# How a Three-Helix Minibinder Meets a Pentapeptide Repeat Protein, Change by Change

The target is a pentapeptide repeat-containing protein from the Terrabacteria group, possibly one domain of a longer chain. Structures and binding effects in this document are computational inferences, not laboratory observations.

Target sequence: MTKKLKDKDLRATDFRGAYLIAADMRNTDLRAVNFIGADLRDTDFSGANLSTSMYLTQMQINSAKGDVKTLLPSHIQRPSHWIN

The starting design is a 76-residue minibinder.

Starting design: SFVALLLDTTRKLIEEVYSLPPSSRIIYKPTLESAFNQLKAIYKEQKDSMSEDIQEQIKDVIERLENLLKEIDANN

Structure prediction before any mutation:
């Protein structure tokens, strides 16, 4: 079951351990969200604001989708496959 | 503020990890590294706008994360 969360304001949500595989999270506000242990494989973060999401790992982001508009915390390198 | 929230939640995370058996703590290594790197970046980017109290709190939590990560590496 794919979660459809597009365009939502999800600030400060606790997604610890969440099953978000292939979730549609386009254009979401994810500031201050807790992503500890969340499964983000193929989650679509295109247009999302993750700039102050907490505890994101490089592996979580590498497994996800995003685009040029996706805002990431400064300690996370933008994956090269997020072109366009 | 976001910095206060991150500091509070990170202190709780550190306590949670210490409550685990040493052999289980490695599971948290990527999360602890993320917290460590995130707090260092925030400190570097924002220290001039921080109170001395907040600067001391960030440095303390960064040091505690570094020590915990070293302990995890030493046990594996």
């Amino acid at each position: 079951m794919t979660k459809k969360l597009k365009d939502k304001d999800l600030r400060a949500t606790d997604f610890r351990g969440a099953y978000l595989i292939a979730a549609d999270m386009r254009n979401t506000d994810l500031r201050a969200v807790n992503f500890i242990g969340a499964d983000l494989r193929d989650t679509d973060f295109s247009g999302a604001n993750l700039s102050t999401s907490m505890y994101l790992t490089q592996m979580q982001i590498n497994s996800a989708k995003g685009d040029v508009k996706t805002l990431l915390p400064s300690h996370i390198q933008r994956p090269s496959h997020w072109i366009n | 503020s976001f910095v206060a929230l991150l500091l509070d939640t990170t202190r709780k995370l550190i306590e949670e990890v210490y409550s685990l058996p040493p052999s289980s703590r490695i599971i948290y290594k990527p999360t602890l590294e993320s917290a460590f790197n995130q707090l260092k970046a925030i400190y570097k980017e924002q220290k001039d706008s921080m109170s001395e109290d907040i600067q001391e709190q960030i440095k303390d939590v960064i040091e505690r994360l570094e020590n915990l990560l070293k302990e995890i590496d030493a046990n594996n």

Helices 1 and 2 of the binder face loops on the target. On helix 1, F2 lies against the target's A32, T52 and M54, while L5 and L6 cover M54, with L6 also reaching Y55. T9 and T10 hydrogen-bond to Y55, L13 rests on I36 and Y55, and E16 forms a salt bridge with the target's R16. On helix 2, Y28 hydrogen-bonds to that same R16, T31 and A35 touch Y55, and S34 and Q38 hydrogen-bond to target backbone. N37 and Q38 sit beside H75, and E45 hydrogen-bonds to S74.

Each mutant below is built from the running best and compared with it.

## 1. T9S and Q38R

This mutant pairs T9S on helix 1 with Q38R on helix 2. Predicted affinity falls sharply, so the starting design remains the running best. Before the changes, T9 hydrogen-bonds to the target's Y55, and Q38 reaches the backbone of S53 and Y55 while touching H75. The mutant has no reliable modelled pose, so its contacts cannot explain the fall, and the two changes cannot be separated.

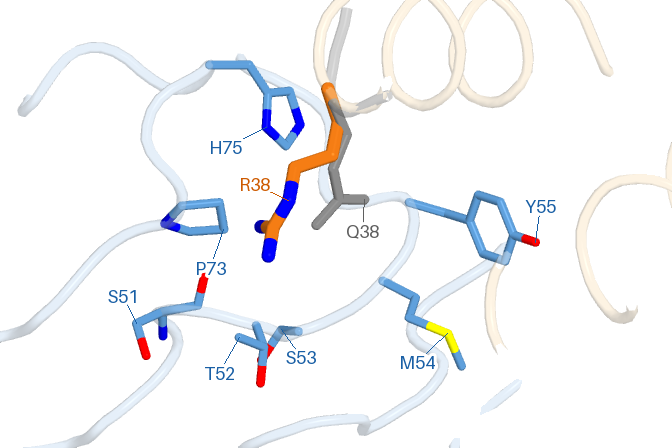
Q38R, with the old side chain in gray, the new one in orange and target residues S51, T52, S53, M54, Y55, P73 and H75 in blue; the mutant is laid onto the earlier pose. These views use one predicted model apiece and draw its polar contacts as dashes; the text goes by what most predictions agree on, which may be fewer bonds.

## 2. N37R

N37R puts a long, positively charged side chain in the middle of helix 2. The mutant is predicted to bind much more weakly, and the running best stays. N37 lies against the target's H75, and R37 still does. The contact survives but the ranking does not; arginine's bulk or charge may suit this spot poorly.

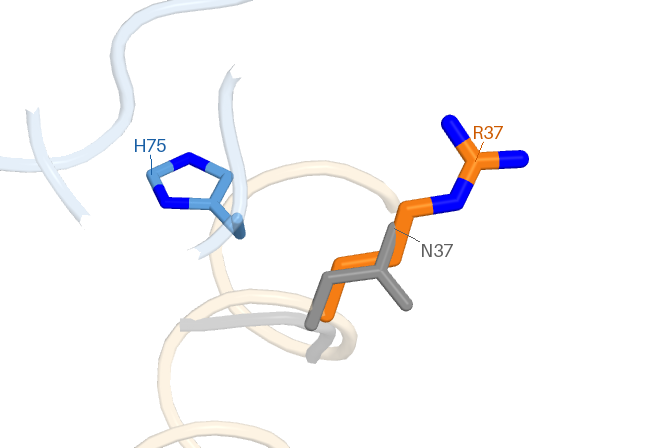
N37R beside the target's H75.

## 3. E52K

E52K reverses a charge on helix 3. The modelled interaction is essentially unchanged, and the change is not carried forward. Neither E52 nor K52 has a steady contact with the target, which probably explains why even a reversed charge matters so little here.

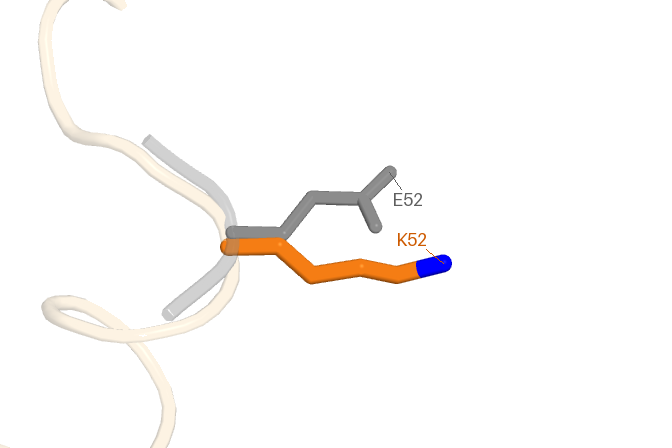
E52K, with no target residue close enough to be drawn.

## 4. P30A

P30A trims a side chain on helix 2. The mutant ranks level with the running best, which is kept. P30 only grazes the target's T57, and A30 does the same. With so slight a contact before and after, there is probably little to gain or lose.

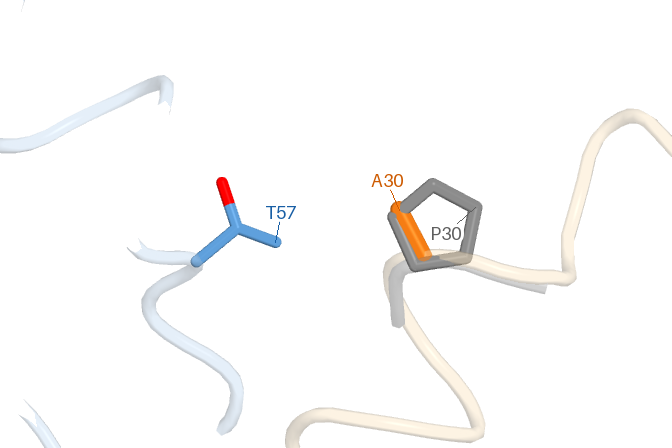
P30A near the target's T57.

## 5. L13I and E45W

Here L13I on helix 1 joins E45W on helix 2. The mutant is expected to be a much weaker binder, and the running best stands. The binder settles in a different modelled pose: residue 13 leaves I36 and Y55 for A32 and M54, and W45 loses the hydrogen bond that E45 makes to S74. Tryptophan lacks glutamate's negative charge, which may matter, but this mutant cannot divide the blame.

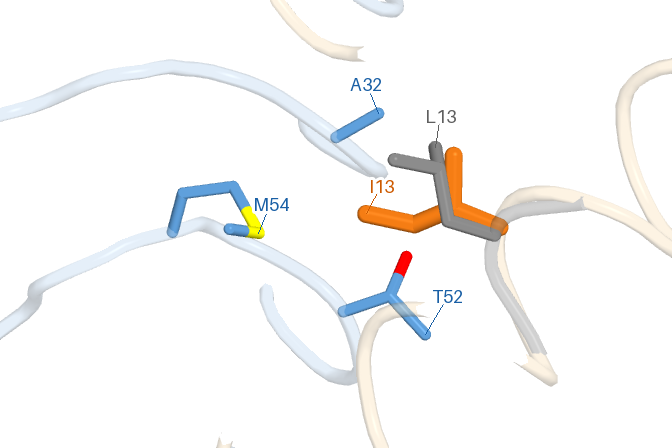
L13I near the target's A32, T52 and M54, with the old binder laid onto the new pose.

## 6. F2D and E16D

F2D and E16D both alter helix 1. Predicted affinity drops a long way, and neither change is kept. F2 covers A32, T52 and M54; D2 instead makes a hydrogen bond to T52. At the other site, D16 has only marginal contact with the target's R16, where E16 forms a salt bridge. Nearby, L6 loses its contact with Y55. A small charged group is probably a poor substitute for a greasy ring at position 2, though the shorter acid at 16 may share the cost.

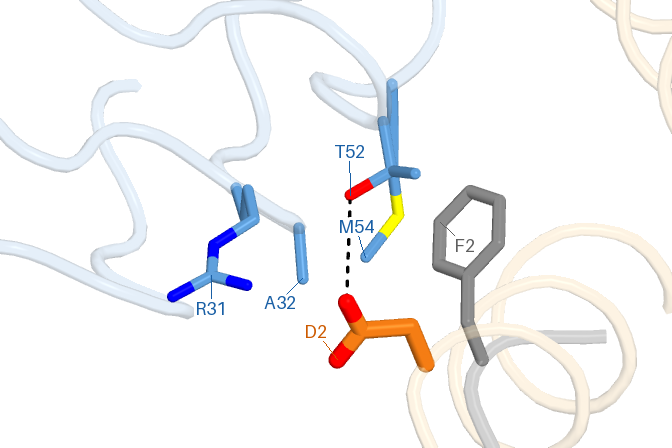
F2D near the target's R31, A32, T52 and M54.

## 7. N37H

N37H places an aromatic, polar ring on helix 2. The mutant ranks plainly lower, and N37 stays in the running best. H37 keeps the contact with the target's H75, but helix 1 shifts its interactions: T9 loses its side-chain hydrogen bond to Y55, T10 loses its backbone one, and F2 leaves M54. Replacement contacts from L6, T9 and T10 do not make up for this in the prediction. As with arginine, a side chain larger than asparagine may fit less well here.

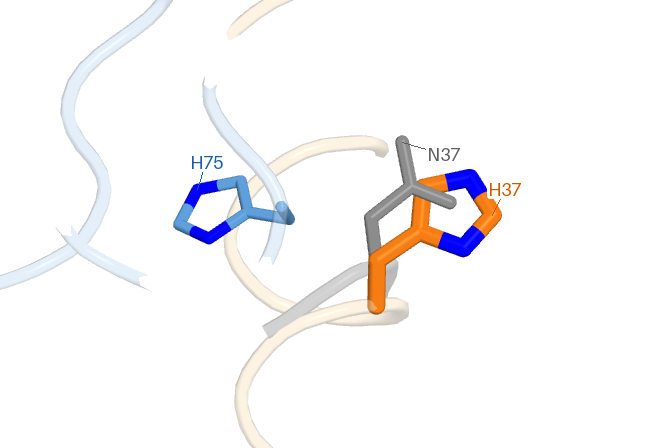
N37H beside the target's H75.

## 8. T9D and K47G

T9D on helix 1 comes with K47G on helix 2. The mutant is predicted to bind more tightly and becomes the running best, with both changes carried forward. D9 keeps the hydrogen bond to the target's Y55 and also rests against it. Position 47 has no steady target contact before or after. Meanwhile Q38 gives up its hydrogen bond to the backbone of Y55 but keeps the one to S53. The fuller contact at D9 may help, but K47G is not tested alone, so the credit remains shared.

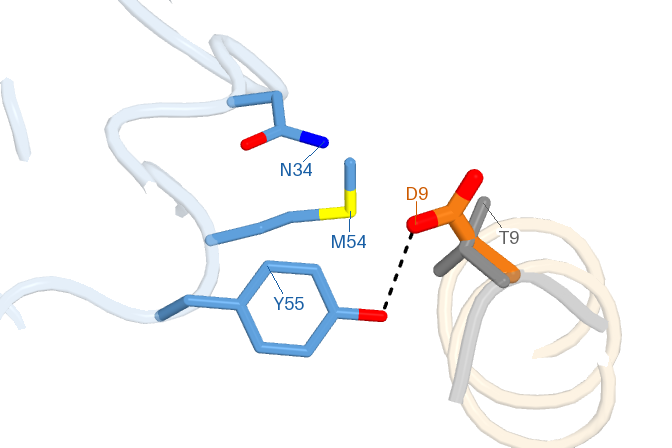
T9D near the target's N34, M54 and Y55.

## 9. A41F

A41F introduces a large aromatic side chain on helix 2. The modelled interaction becomes much weaker, and the running best is unchanged. A41 just reaches the target's S74; F41 finds no steady contact at all. Elsewhere, F2 loses A32, Y28 loses its hydrogen bond to R16, and E45 loses S74. The likely reading is that the added bulk disturbs neighboring contacts without earning one of its own.

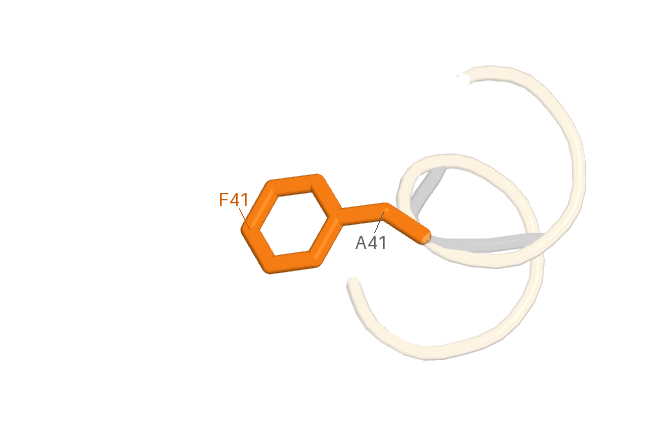
A41F, with the old binder laid onto the new pose and no target residue close enough to be drawn.

## 10. L6M and E45R

This mutant combines L6M on helix 1 with E45R on helix 2. It is predicted to be a far weaker binder, and both changes are dropped. In the running best, L6 covers M54 and Y55 while E45 hydrogen-bonds to S74. No trustworthy pose emerges for the mutant, so the contacts give no explanation, and either change could be responsible.

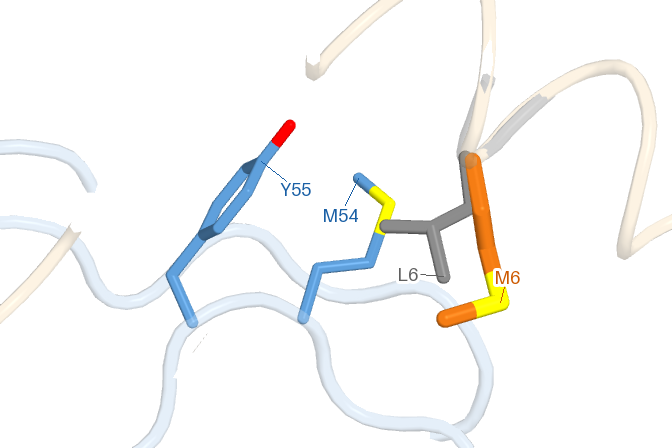
L6M near the target's M54 and Y55, with the mutant laid onto the earlier pose.

## 11. F2I

F2I swaps an aromatic side chain for a smaller, still greasy one. Predicted affinity falls steeply, and F2 is retained. I2 holds on to T52 but loses A32 and M54. Since both side chains are hydrophobic, the size and shape of the ring probably matter here, not greasiness alone.

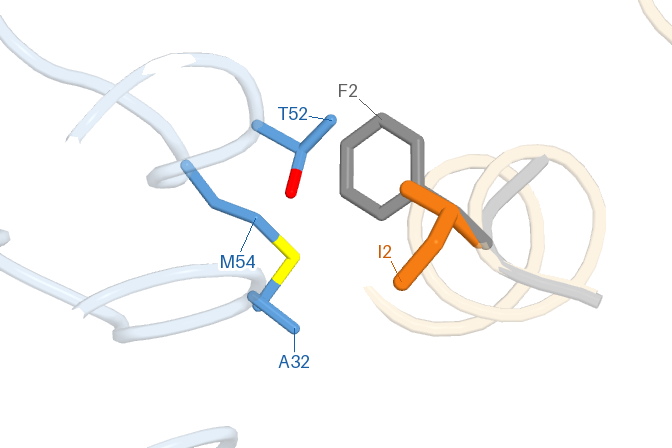
F2I near the target's A32, T52 and M54.

## 12. Q38F

Q38F replaces a polar side chain on helix 2 with a hydrophobic ring. The mutant ranks far lower, leaving the running best as it is. Q38 hydrogen-bonds to the backbone of S53 and touches H75. Phenylalanine's side chain cannot make that hydrogen bond, a plausible part of the loss, but the mutant's pose is too uncertain to show what replaces it.

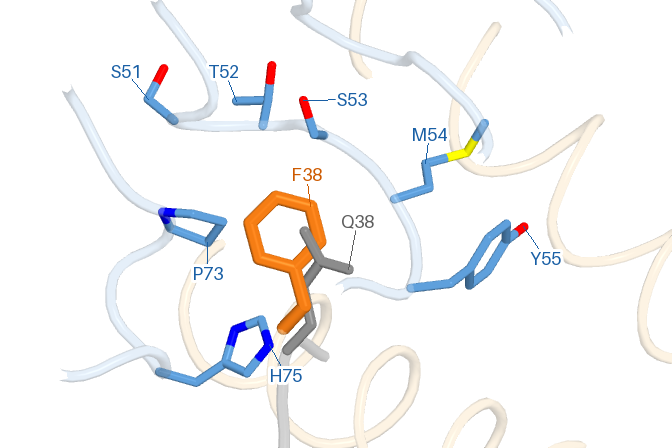
Q38F near the target's S51, T52, S53, M54, Y55, P73 and H75, drawn in close-up.

## 13. A4E and L5F

A4E and L5F sit side by side on helix 1. Together they are expected to make a stronger binder, and this mutant is the new running best. Position 4 has no steady target contact either way. L5 only brushes A32 and M54 in the previous best, whereas F5 settles firmly against M54. S34 loses its hydrogen bond to the backbone of Y55, yet the prediction still improves. The larger ring's hold on M54 is a reasonable explanation, although A4E is not isolated.

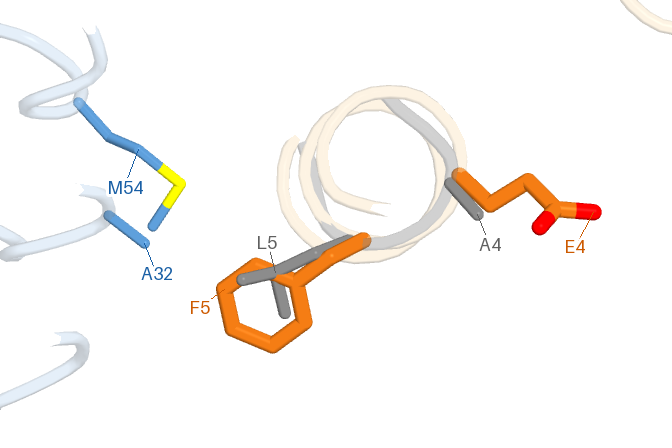
L5F and A4E near the target's A32 and M54.

## 14. F2T and L13N

F2T and L13N each replace a hydrophobic residue on helix 1 with a polar one. The mutant is predicted to bind much more weakly, and the running best holds. T2 keeps only T52, losing A32 and M54. N13 trades its hydrophobic contact with Y55 for a hydrogen bond. The binder's E16 and Y28 both lose the target's R16, and T10 loses its side-chain hydrogen bond to Y55. Reduced hydrophobic contact probably contributes, but the two changes remain entangled.

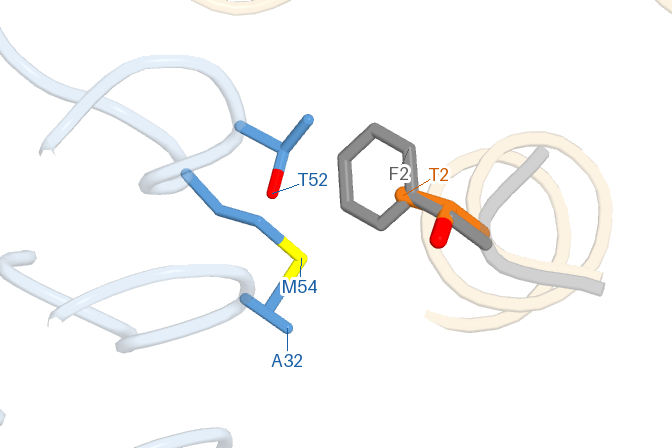
F2T near the target's A32, T52 and M54.

## 15. E45W

E45W now appears alone on helix 2. Its predicted affinity is far below that of the running best, so E45 stays. E45 hydrogen-bonds to the target's S74. The mutant gives no dependable pose, but tryptophan lacks glutamate's negative charge, and losing that polar partner may be costly.

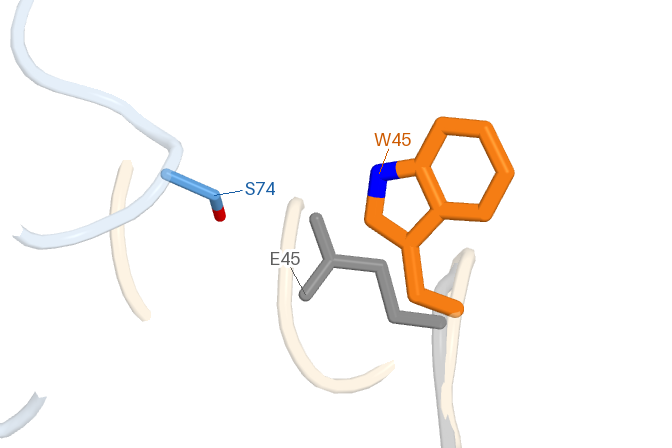
E45W near the target's S74, with the mutant laid onto the earlier pose.

## 16. N37R and E45F

N37R returns on helix 2, this time with E45F. The modelled interaction weakens greatly, and neither change is adopted. N37 touches H75 and E45 hydrogen-bonds to S74 in the running best, but the mutant's own contacts cannot be read with confidence. N37R also does badly alone in an earlier background; how much E45F adds is unknown.

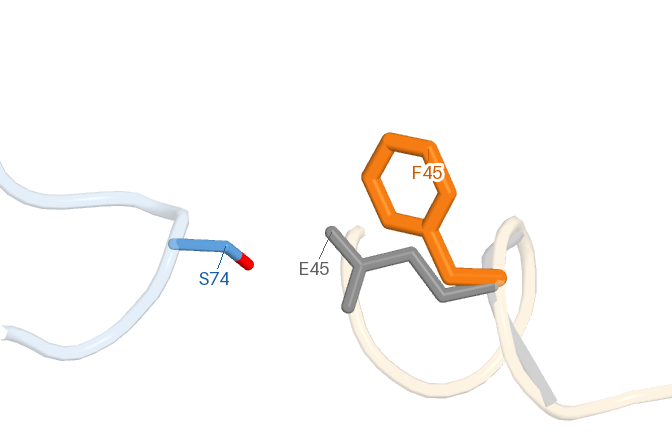
E45F near the target's S74, with the mutant laid onto the earlier pose.

## 17. S49Q

S49Q lengthens a polar side chain on helix 2. The mutant is predicted to bind about as well as the running best, which is kept. Neither S49 nor Q49 has a steady target contact, so the small effect is unsurprising.

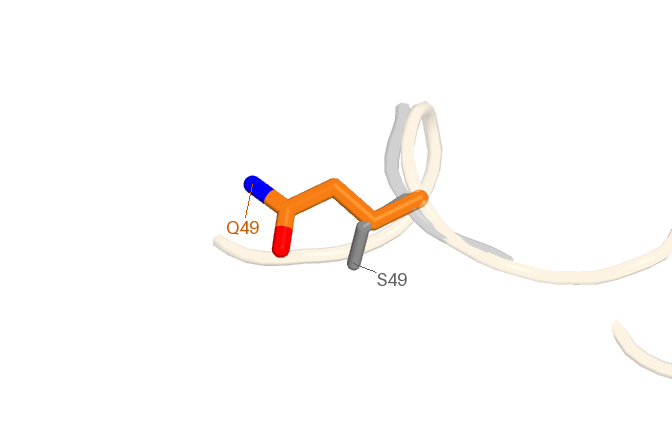
S49Q, with no target residue close enough to be drawn.

## 18. E16Y and A35M

E16Y on helix 1 is joined by A35M on helix 2. The mutant ranks far below the running best, and both changes are set aside. E16 pairs with the target's R16, and A35 sits against Y55. Tyrosine lacks the negative charge needed for that salt bridge, and methionine is much larger than alanine. Either could hurt, but without a reliable pose the cause stays open.

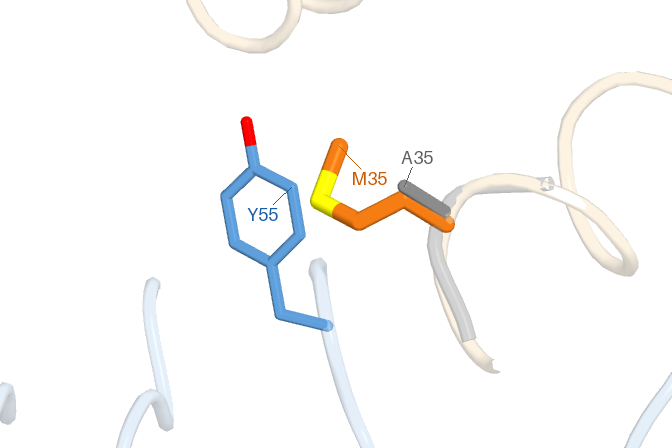
A35M near the target's Y55, with the mutant laid onto the earlier pose.

## 19. L6F

L6F puts an aromatic ring on helix 1. The mutant is predicted to bind more tightly and replaces the running best. F6 keeps both of L6's partners, M54 and Y55. S34 regains its hydrogen bond to the backbone of Y55, while D9 keeps its hydrogen bond to Y55 but no longer rests against it. The broader aromatic surface may suit this pair of target residues better than leucine does.

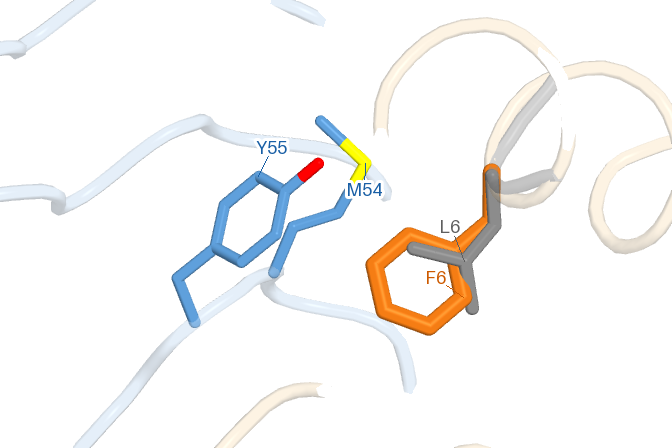
L6F near the target's M54 and Y55.

## The overall best

The mutant from section 19 is the overall best. It carries A4E, L5F, L6F, T9D and K47G, and its predicted affinity is far above the starting design's, with a confidently modelled interface.

Overall best design: SFVEFFLDDTRKLIEEVYSLPPSSRIIYKPTLESAFNQLKAIYKEQGDSMSEDIQEQIKDVIERLENLLKEIDANN

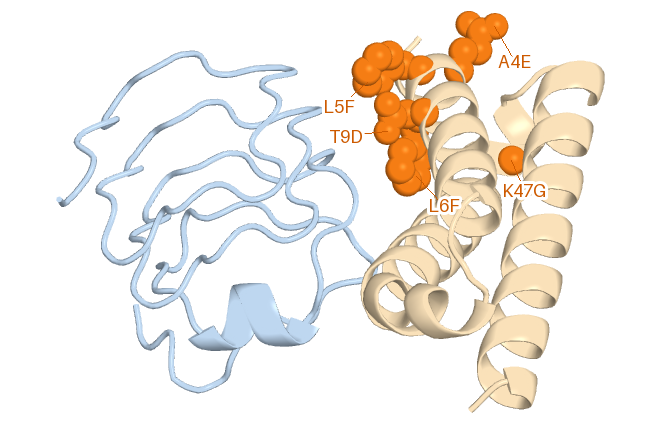
The whole final complex, with the target in pale blue, the binder in pale orange and the side chains that differ from the start as orange spheres.

## What this target wants from a binder

The predictions favor an aromatic, hydrophobic patch at the start of helix 1, set against the target's A32, T52 and M54, with Y55 close by. Keep phenylalanine at position 2: isoleucine alone is costly, and aspartate and threonine fail in combinations. Phenylalanine is also favored at 6, where it is tested alone, and probably at 5, where it arrives with A4E.

Around that patch, polar groups need their places. Aspartate at 9 looks favorable beside Y55, though K47G comes with it. Glutamate at 16 suits the target's positively charged R16; its replacements do badly, but only alongside other changes. Leucine at 13 is likewise worth keeping, with the same caution.

On helix 2, keep asparagine at 37, since arginine and histidine both lose there even while touching H75. Keep glutamine at 38, where phenylalanine fails alone, and glutamate at 45, where tryptophan does. Avoid a bulky ring at 41, and treat a larger side chain at 35 as a risk not yet isolated.

Positions 30, 49 and 52 tolerate the changes tried, but offer no predicted gain. Contact alone is not enough: the predictions favor side chains whose size, charge and polarity suit their neighbors on the target.